# Side-chain edits in a minibinder against a bacterial nucleotidyltransferase domain-containing protein

The starting design was a 64-residue minibinder whose two helices lay against a largely loop-formed surface of its target, a bacterial nucleotidyltransferase domain-containing protein. All structures and binding outcomes were computational predictions, and none was measured.

Target sequence: MAATLTRDVEEVRRIVLDALRGQAARVFLFGSYARGEARPTSDIDVAILPVAPLTRGTLSLLRERLEESSVASEVDLVDLSDADEALRARVFQEGIEWSASGSV

Starting binder sequence: NQQIQIFQKLIEEANELLGELYQIFKEKYGAESKQAREMLDLWKFVFRKILKPIDDALEEAAQQ

On the binder's first helix, Gln8 and Glu12 met the target loop carrying Arg39, Pro40 and Thr41. The second helix reached that loop through Lys52, Asp55 and Glu59, while its Leu40, Trp43, Lys44 and Arg48 faced the target stretch from Leu66 to Glu74. Binder Phe47 spanned both regions.

## L40A/K44E/D55P

The first candidate, L40A/K44E/D55P, was predicted to bind far more weakly than the starting design and could not be placed reliably. Binder Leu40 had touched target Glu68, Lys44 had hydrogen-bonded to the nearby target backbone, and Asp55 had paired with target Arg39. Glutamate cannot donate lysine's hydrogen bonds and proline tends to disrupt helices, so several causes were plausible.

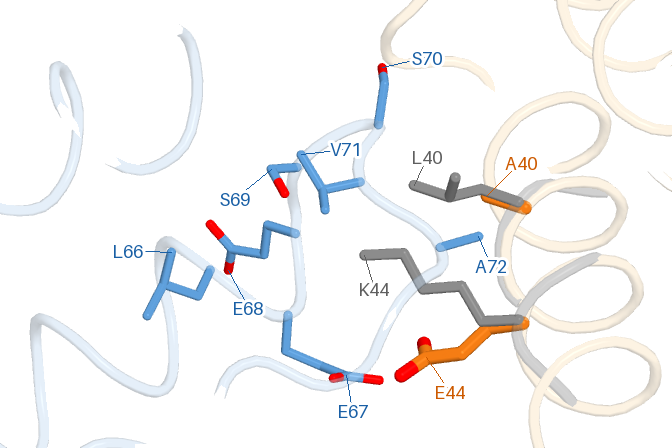
K44E and L40A laid onto the earlier pose beside target Leu66 to Ala72, with old side chains gray, new ones orange and target residues blue. Only one of the repeated predictions is pictured each time, with dashes for its possible hydrogen bonds; a bond that most other predictions lack is treated as absent in the text.

## G19D

G19D left predicted affinity about the same and was not retained. Glycine had made no stable contact from the first helix, whereas aspartate formed a salt bridge with target Arg7. Losses elsewhere, including some of binder Lys44's hydrogen bonds, may have offset this gain.

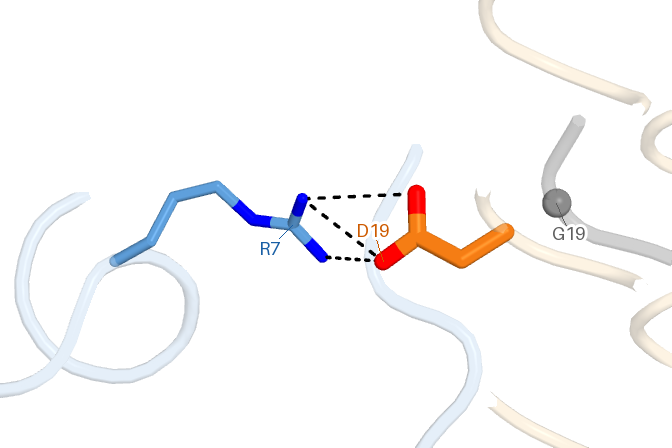
G19D beside target Arg7.

## E12W/R48H

With E12W/R48H, predicted affinity was much lower, and the binding mode was uncertain. The edits removed a salt bridge from each helix: binder Glu12 had paired with target Arg39, and binder Arg48 with target Glu67. Either loss could have contributed.

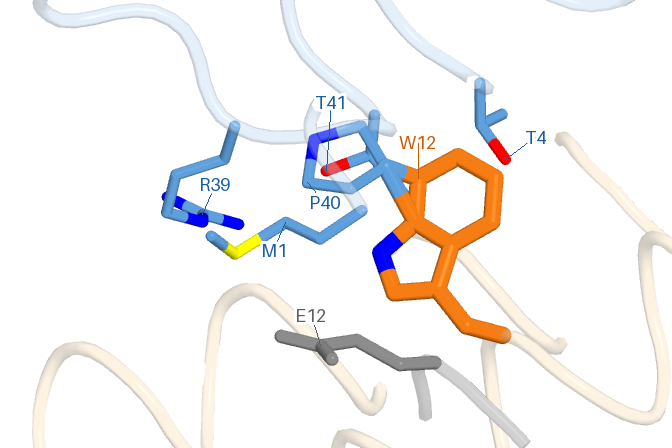
E12W near target Met1, Arg39 and Pro40.

## R48Y

R48Y alone sharply lowered predicted affinity, leaving no dependable pose. Besides pairing with target Glu67, the arginine had hydrogen-bonded to the backbone of target Ala72 and Ser73 and rested against Glu74. A rigid, neutral ring probably could not replace a flexible, positively charged donor at this acidic site.

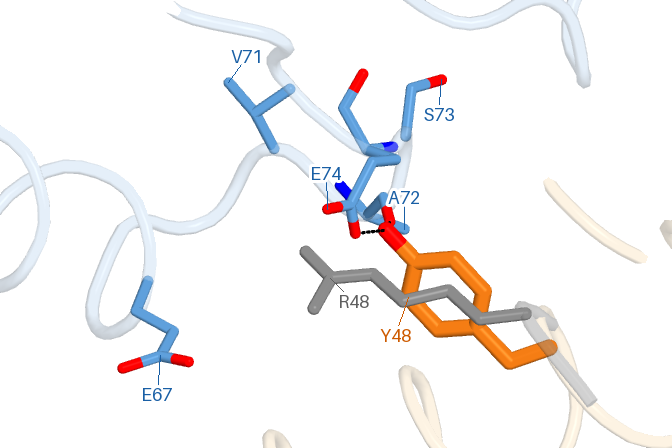
R48Y with target Glu67 and Val71 to Glu74.

## E12W/Y22S/R48H

The candidate E12W/Y22S/R48H was also predicted to bind far more weakly. Binder Trp12 lay against target Met1, Thr4 and Pro40 but lacked the salt bridge to Arg39, and binder Ser22 lost tyrosine's faint contact with target Ser70. Binder His48 still hydrogen-bonded to target Ala72, but no longer to Ser73, and did not pair with Glu67. The added packing apparently did not make up for the missing polar interactions.

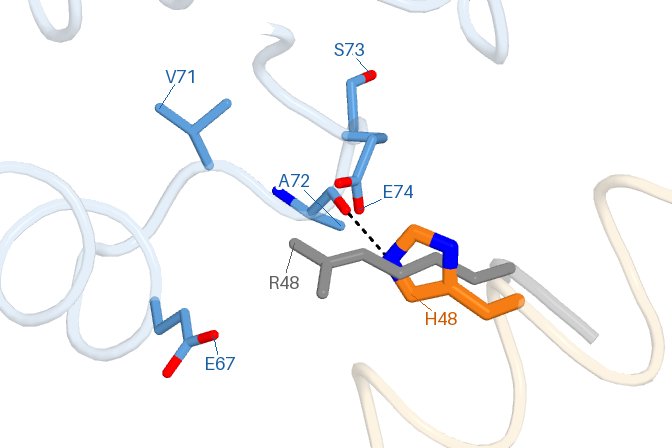
R48H near target Glu67, Ala72, Ser73 and Glu74.

## E16F/L40S/K52R

Predicted affinity fell steeply with E16F/L40S/K52R. The original binder residues had made modest contacts, with target Met1, Glu68 and Thr41 respectively. Those contacts did not explain so large a loss, and no trustworthy model showed what replaced them.

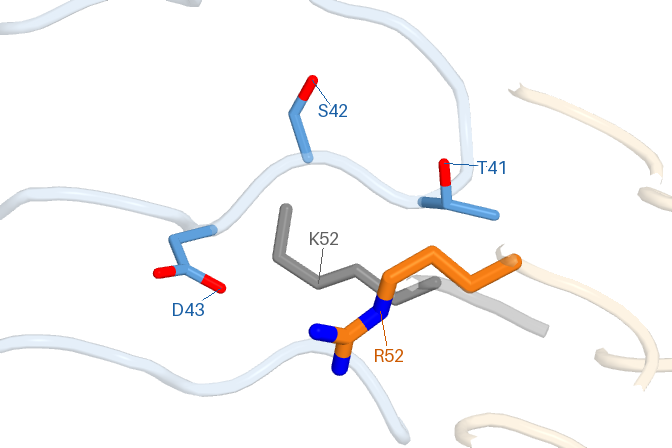
K52R beside target Thr41, Ser42 and Asp43.

## K44R/K52F/D55Y

K44R/K52F/D55Y gave much lower predicted affinity and an unresolved placement. Arginine preserved the charge at binder position 44 but altered the group that had bonded to the target backbone. The aromatic residues may have crowded target Thr41, and tyrosine could not reproduce aspartate's salt bridge to target Arg39.

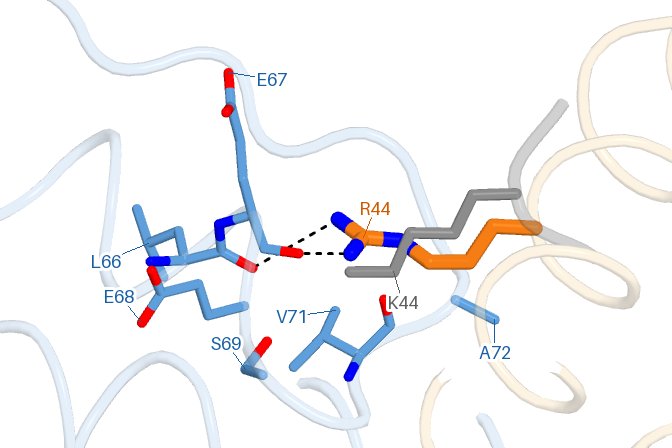
K44R near target Leu66, Glu67, Ser69 and Val71.

## N15V

The N15V candidate was predicted to bind more tightly and became the best design so far. Asparagine had found no consistent partner from the first helix, whereas valine packed against target Pro40, whose nonpolar ring plausibly suited a small hydrophobic neighbour. Binder Gln8 gained a backbone hydrogen bond with target Arg39, and binder Lys52 a salt bridge with target Asp43, although binder Lys44 lost some hydrogen bonds.

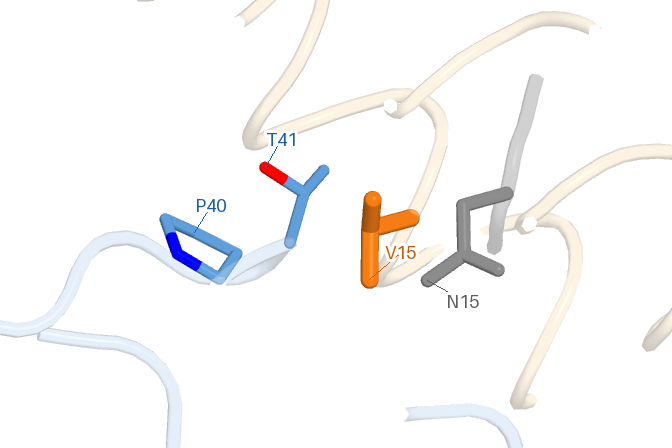
N15V beside target Pro40 and Thr41.

## F47V/E59Q

Adding F47V/E59Q raised predicted affinity again, and both edits were carried forward with N15V. Binder Phe47 had covered target Pro40, Thr41, Ala72 and Ser73, of which valine retained only Ala72. Binder position 59 merely grazed target Arg39 before and after. A smaller side chain may have let its neighbours settle, since binder Arg48 gained a bond to the backbone of target Ser73, but neither edit was tested alone.

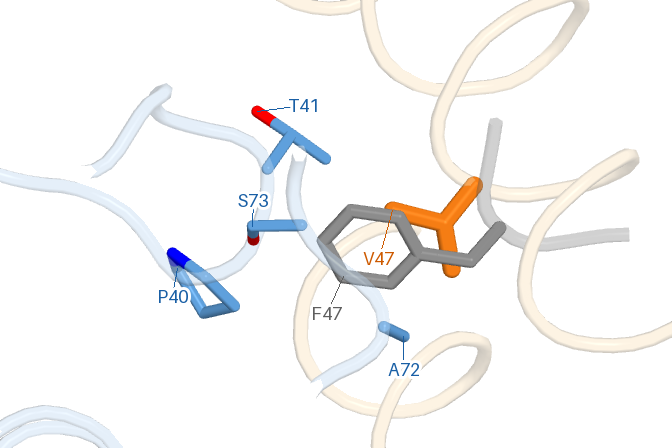
F47V among target Pro40, Thr41, Ala72 and Ser73.

## W43Y

W43Y made no appreciable difference to predicted affinity and was set aside. Both rings rested on target Ala72, suggesting that the smaller aromatic sufficed at this point on the second helix. New contacts from binder Tyr22 and Leu40 to target Ser70 brought no evident benefit.

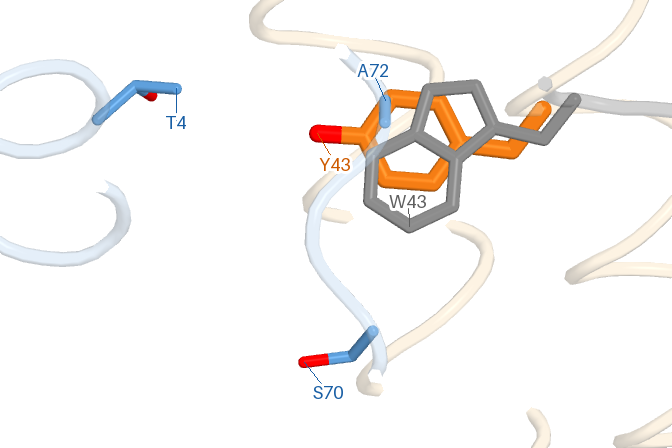
W43Y near target Thr4, Ser70 and Ala72.

## D55N

With D55N, the binder was predicted to bind far more weakly than the best design so far. Asparagine kept the hydrogen bond to target Thr41 but lost the salt bridge to target Arg39, from which binder Gln8 also disengaged. Because aspartate and asparagine are nearly the same size, the negative charge was the likely requirement.

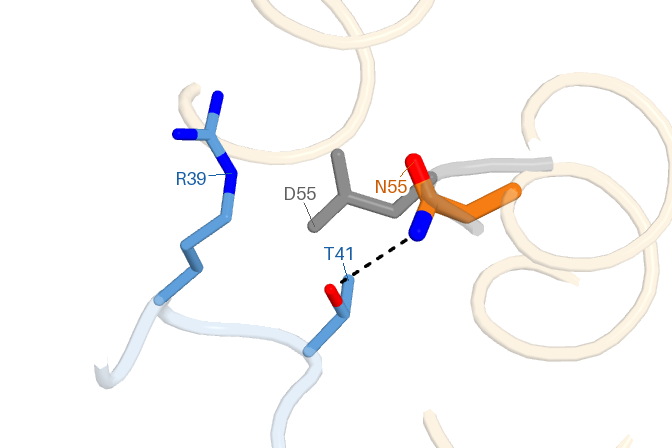
D55N beside target Arg39 and Thr41.

## E27K/W43Y

Predicted affinity was much lower for E27K/W43Y. The binder shifted, with its Tyr43 hydrogen-bonding to target Asp8 and its Glu16 to target Thr4, while contacts with target Arg39 and Pro40 were lost. Since W43Y alone had been neutral, E27K was implicated, by itself or in combination. Neither residue at binder position 27 steadily touched the target, so the mechanism remained unclear.

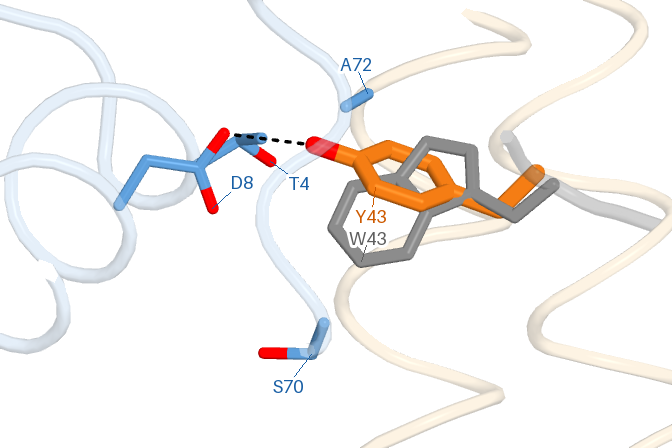
W43Y near target Thr4, Asp8 and Ala72, with the old binder laid onto the new pose.

## L40Y/V47L/D55T

L40Y/V47L/D55T caused a large drop in predicted affinity, and no convincing complex emerged. Threonine removed the charge facing target Arg39, as asparagine had. The bulkier residues at binder positions 40 and 47, near target Ser70 and Ala72, may have added to the loss.

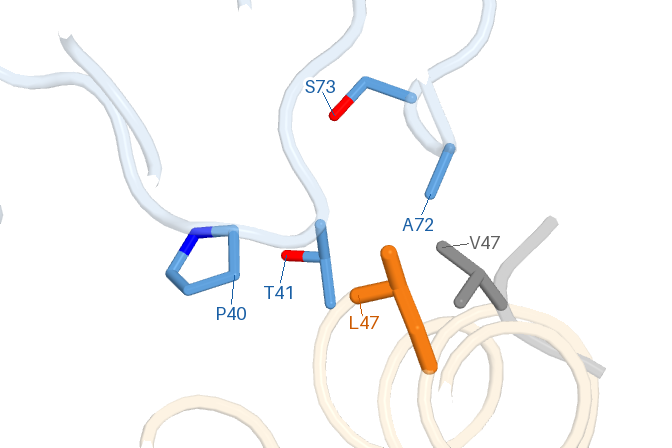
V47L among target Pro40, Thr41, Ala72 and Ser73.

## R48Q

The R48Q candidate was predicted to bind much more weakly and had no well-defined pose. In the best design so far, the arginine formed salt bridges with target Glu67 and Glu74 alongside its backbone hydrogen bonds. Glutamine can donate hydrogen bonds but is shorter and neutral, so polarity alone appeared insufficient.

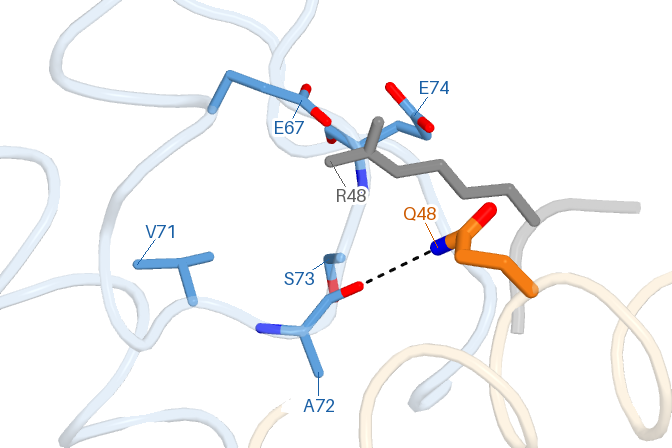
R48Q with target Glu67 and Val71 to Glu74.

## R48Y/D55Q

For R48Y/D55Q, predicted affinity was again far lower, with the binder's position left in doubt. The pair removed the charges facing target Glu67, Glu74 and Arg39. The outcome agreed with the earlier single edits that had neutralised either position.

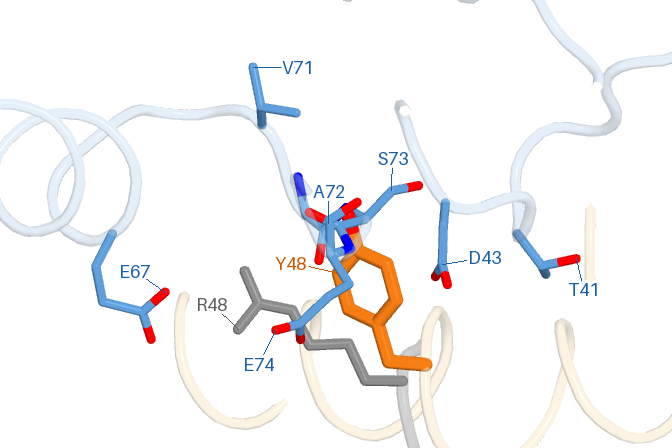
R48Y laid onto the earlier pose near target Asp43, Glu67 and Glu74.

## R48H

On its own, R48H lowered predicted affinity greatly. Histidine hydrogen-bonded to the backbone of target Ala72 and Glu74 and stayed against Ser73, yet formed no salt bridge. Like tyrosine and glutamine, it is largely uncharged, which supported the inference that arginine's charge and reach mattered here.

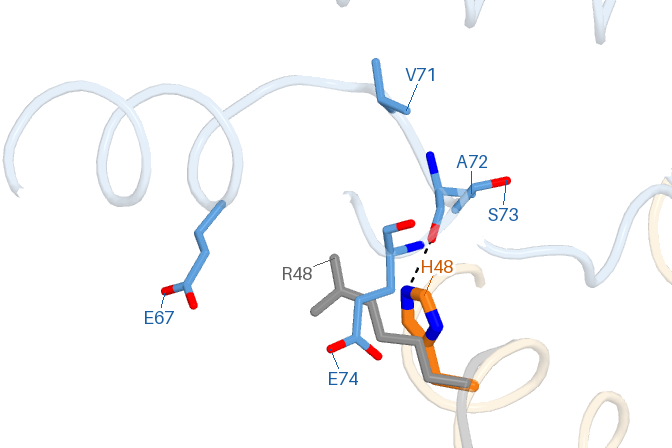
R48H with target Glu67 and Val71 to Glu74.

## E12I/Y22Q/K26R

The first-helix candidate E12I/Y22Q/K26R was predicted to bind far more weakly. Binder Ile12 preserved the packing against target Met1, Arg39 and Pro40 but could not form glutamate's salt bridge. Binder positions 22 and 26 only brushed target Ser70 in either design, so the lost charge was the most visible explanation, though not an isolated one.

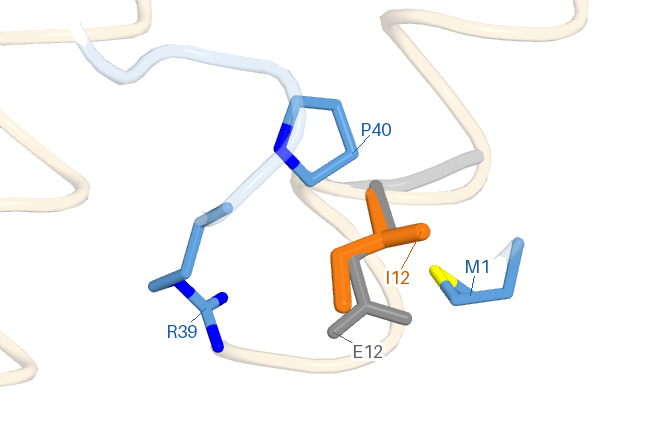
E12I beside target Met1, Arg39 and Pro40.

## G19D/Q23E/W43Y

Predicted affinity was higher with G19D/Q23E/W43Y, and all three edits joined the best design so far. Binder Asp19 formed a salt bridge with target Arg7, binder Glu23 came within marginal reach of the same arginine, and binder Tyr43 stayed on target Ala72. G19D, in the starting design, and W43Y had each been neutral alone. A broader acidic patch facing target Arg7 may have helped, but the gain could be assigned only to the combination.

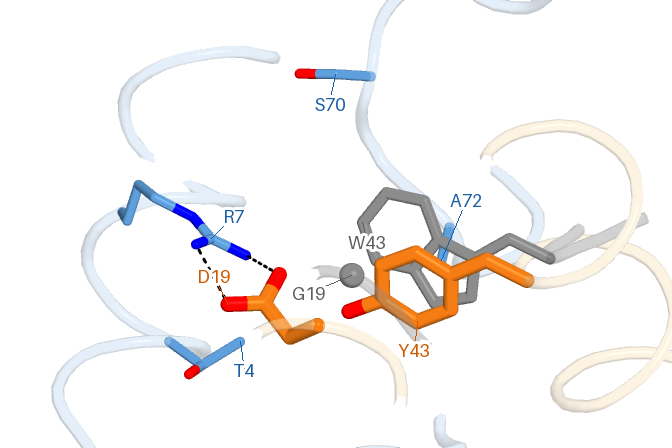
W43Y and G19D near target Thr4, Arg7, Ser70 and Ala72.

## V47I

After V47I, predicted affinity was essentially unchanged, and valine was kept. Valine had packed against target Ala72, whereas isoleucine only skimmed target Thr41, Ala72 and Ser73. The extra carbon seemed to be tolerated without adding useful contact.

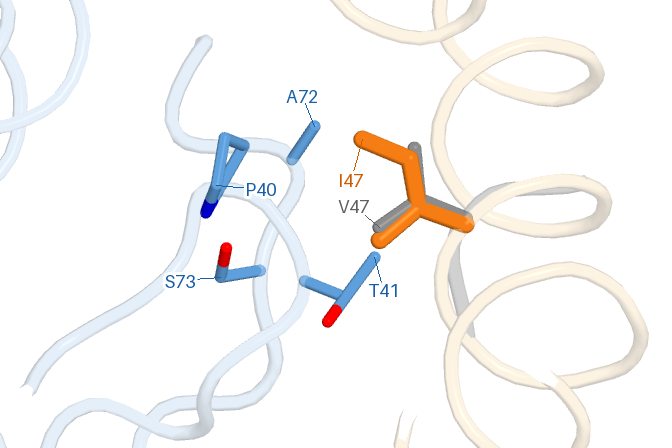
V47I among target Pro40, Thr41, Ala72 and Ser73.

## N15V/G19D/Q23E/W43Y/F47V/E59Q

The best design overall carried N15V/G19D/Q23E/W43Y/F47V/E59Q. It was predicted to bind far more tightly than the starting design, with a confidently modelled interface.

Final binder sequence: NQQIQIFQKLIEEAVELLDELYEIFKEKYGAESKQAREMLDLYKFVVRKILKPIDDALQEAAQQ

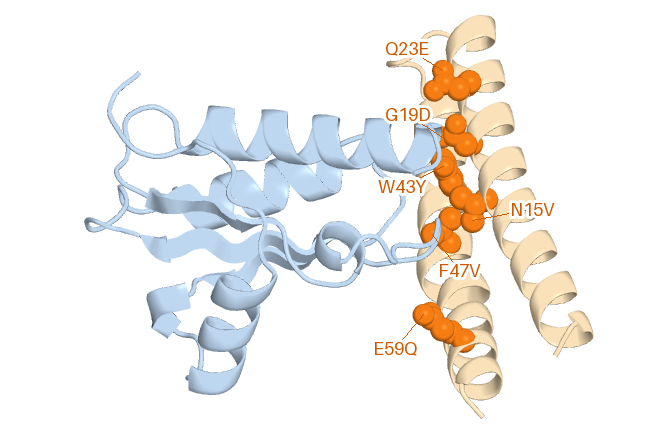
The final complex, with the target pale blue, the binder pale orange and side chains that differ from the start as orange spheres.

Above all, the predictions favored complementary charges at two binder positions: arginine at 48, reaching target Glu67, Glu74 and the backbone between them, and aspartate at 55, engaging target Arg39 and Thr41. Binder Glu12, also paired with target Arg39, and binder Lys44, donating hydrogen bonds to the target backbone, appeared worth preserving, although both were edited only in combinations.

Around these anchors, the favored binder had a small hydrophobic residue at 15 against target Pro40, an aromatic ring at 43 and a compact branched side chain at 47 near target Ala72, and acidic residues at 19 and 23 facing target Arg7. The predictions argued most clearly against neutralising binder positions 48 or 55, even with side chains that still hydrogen-bonded, and more tentatively against lysine at 27 or a hydrophobic replacement at 12.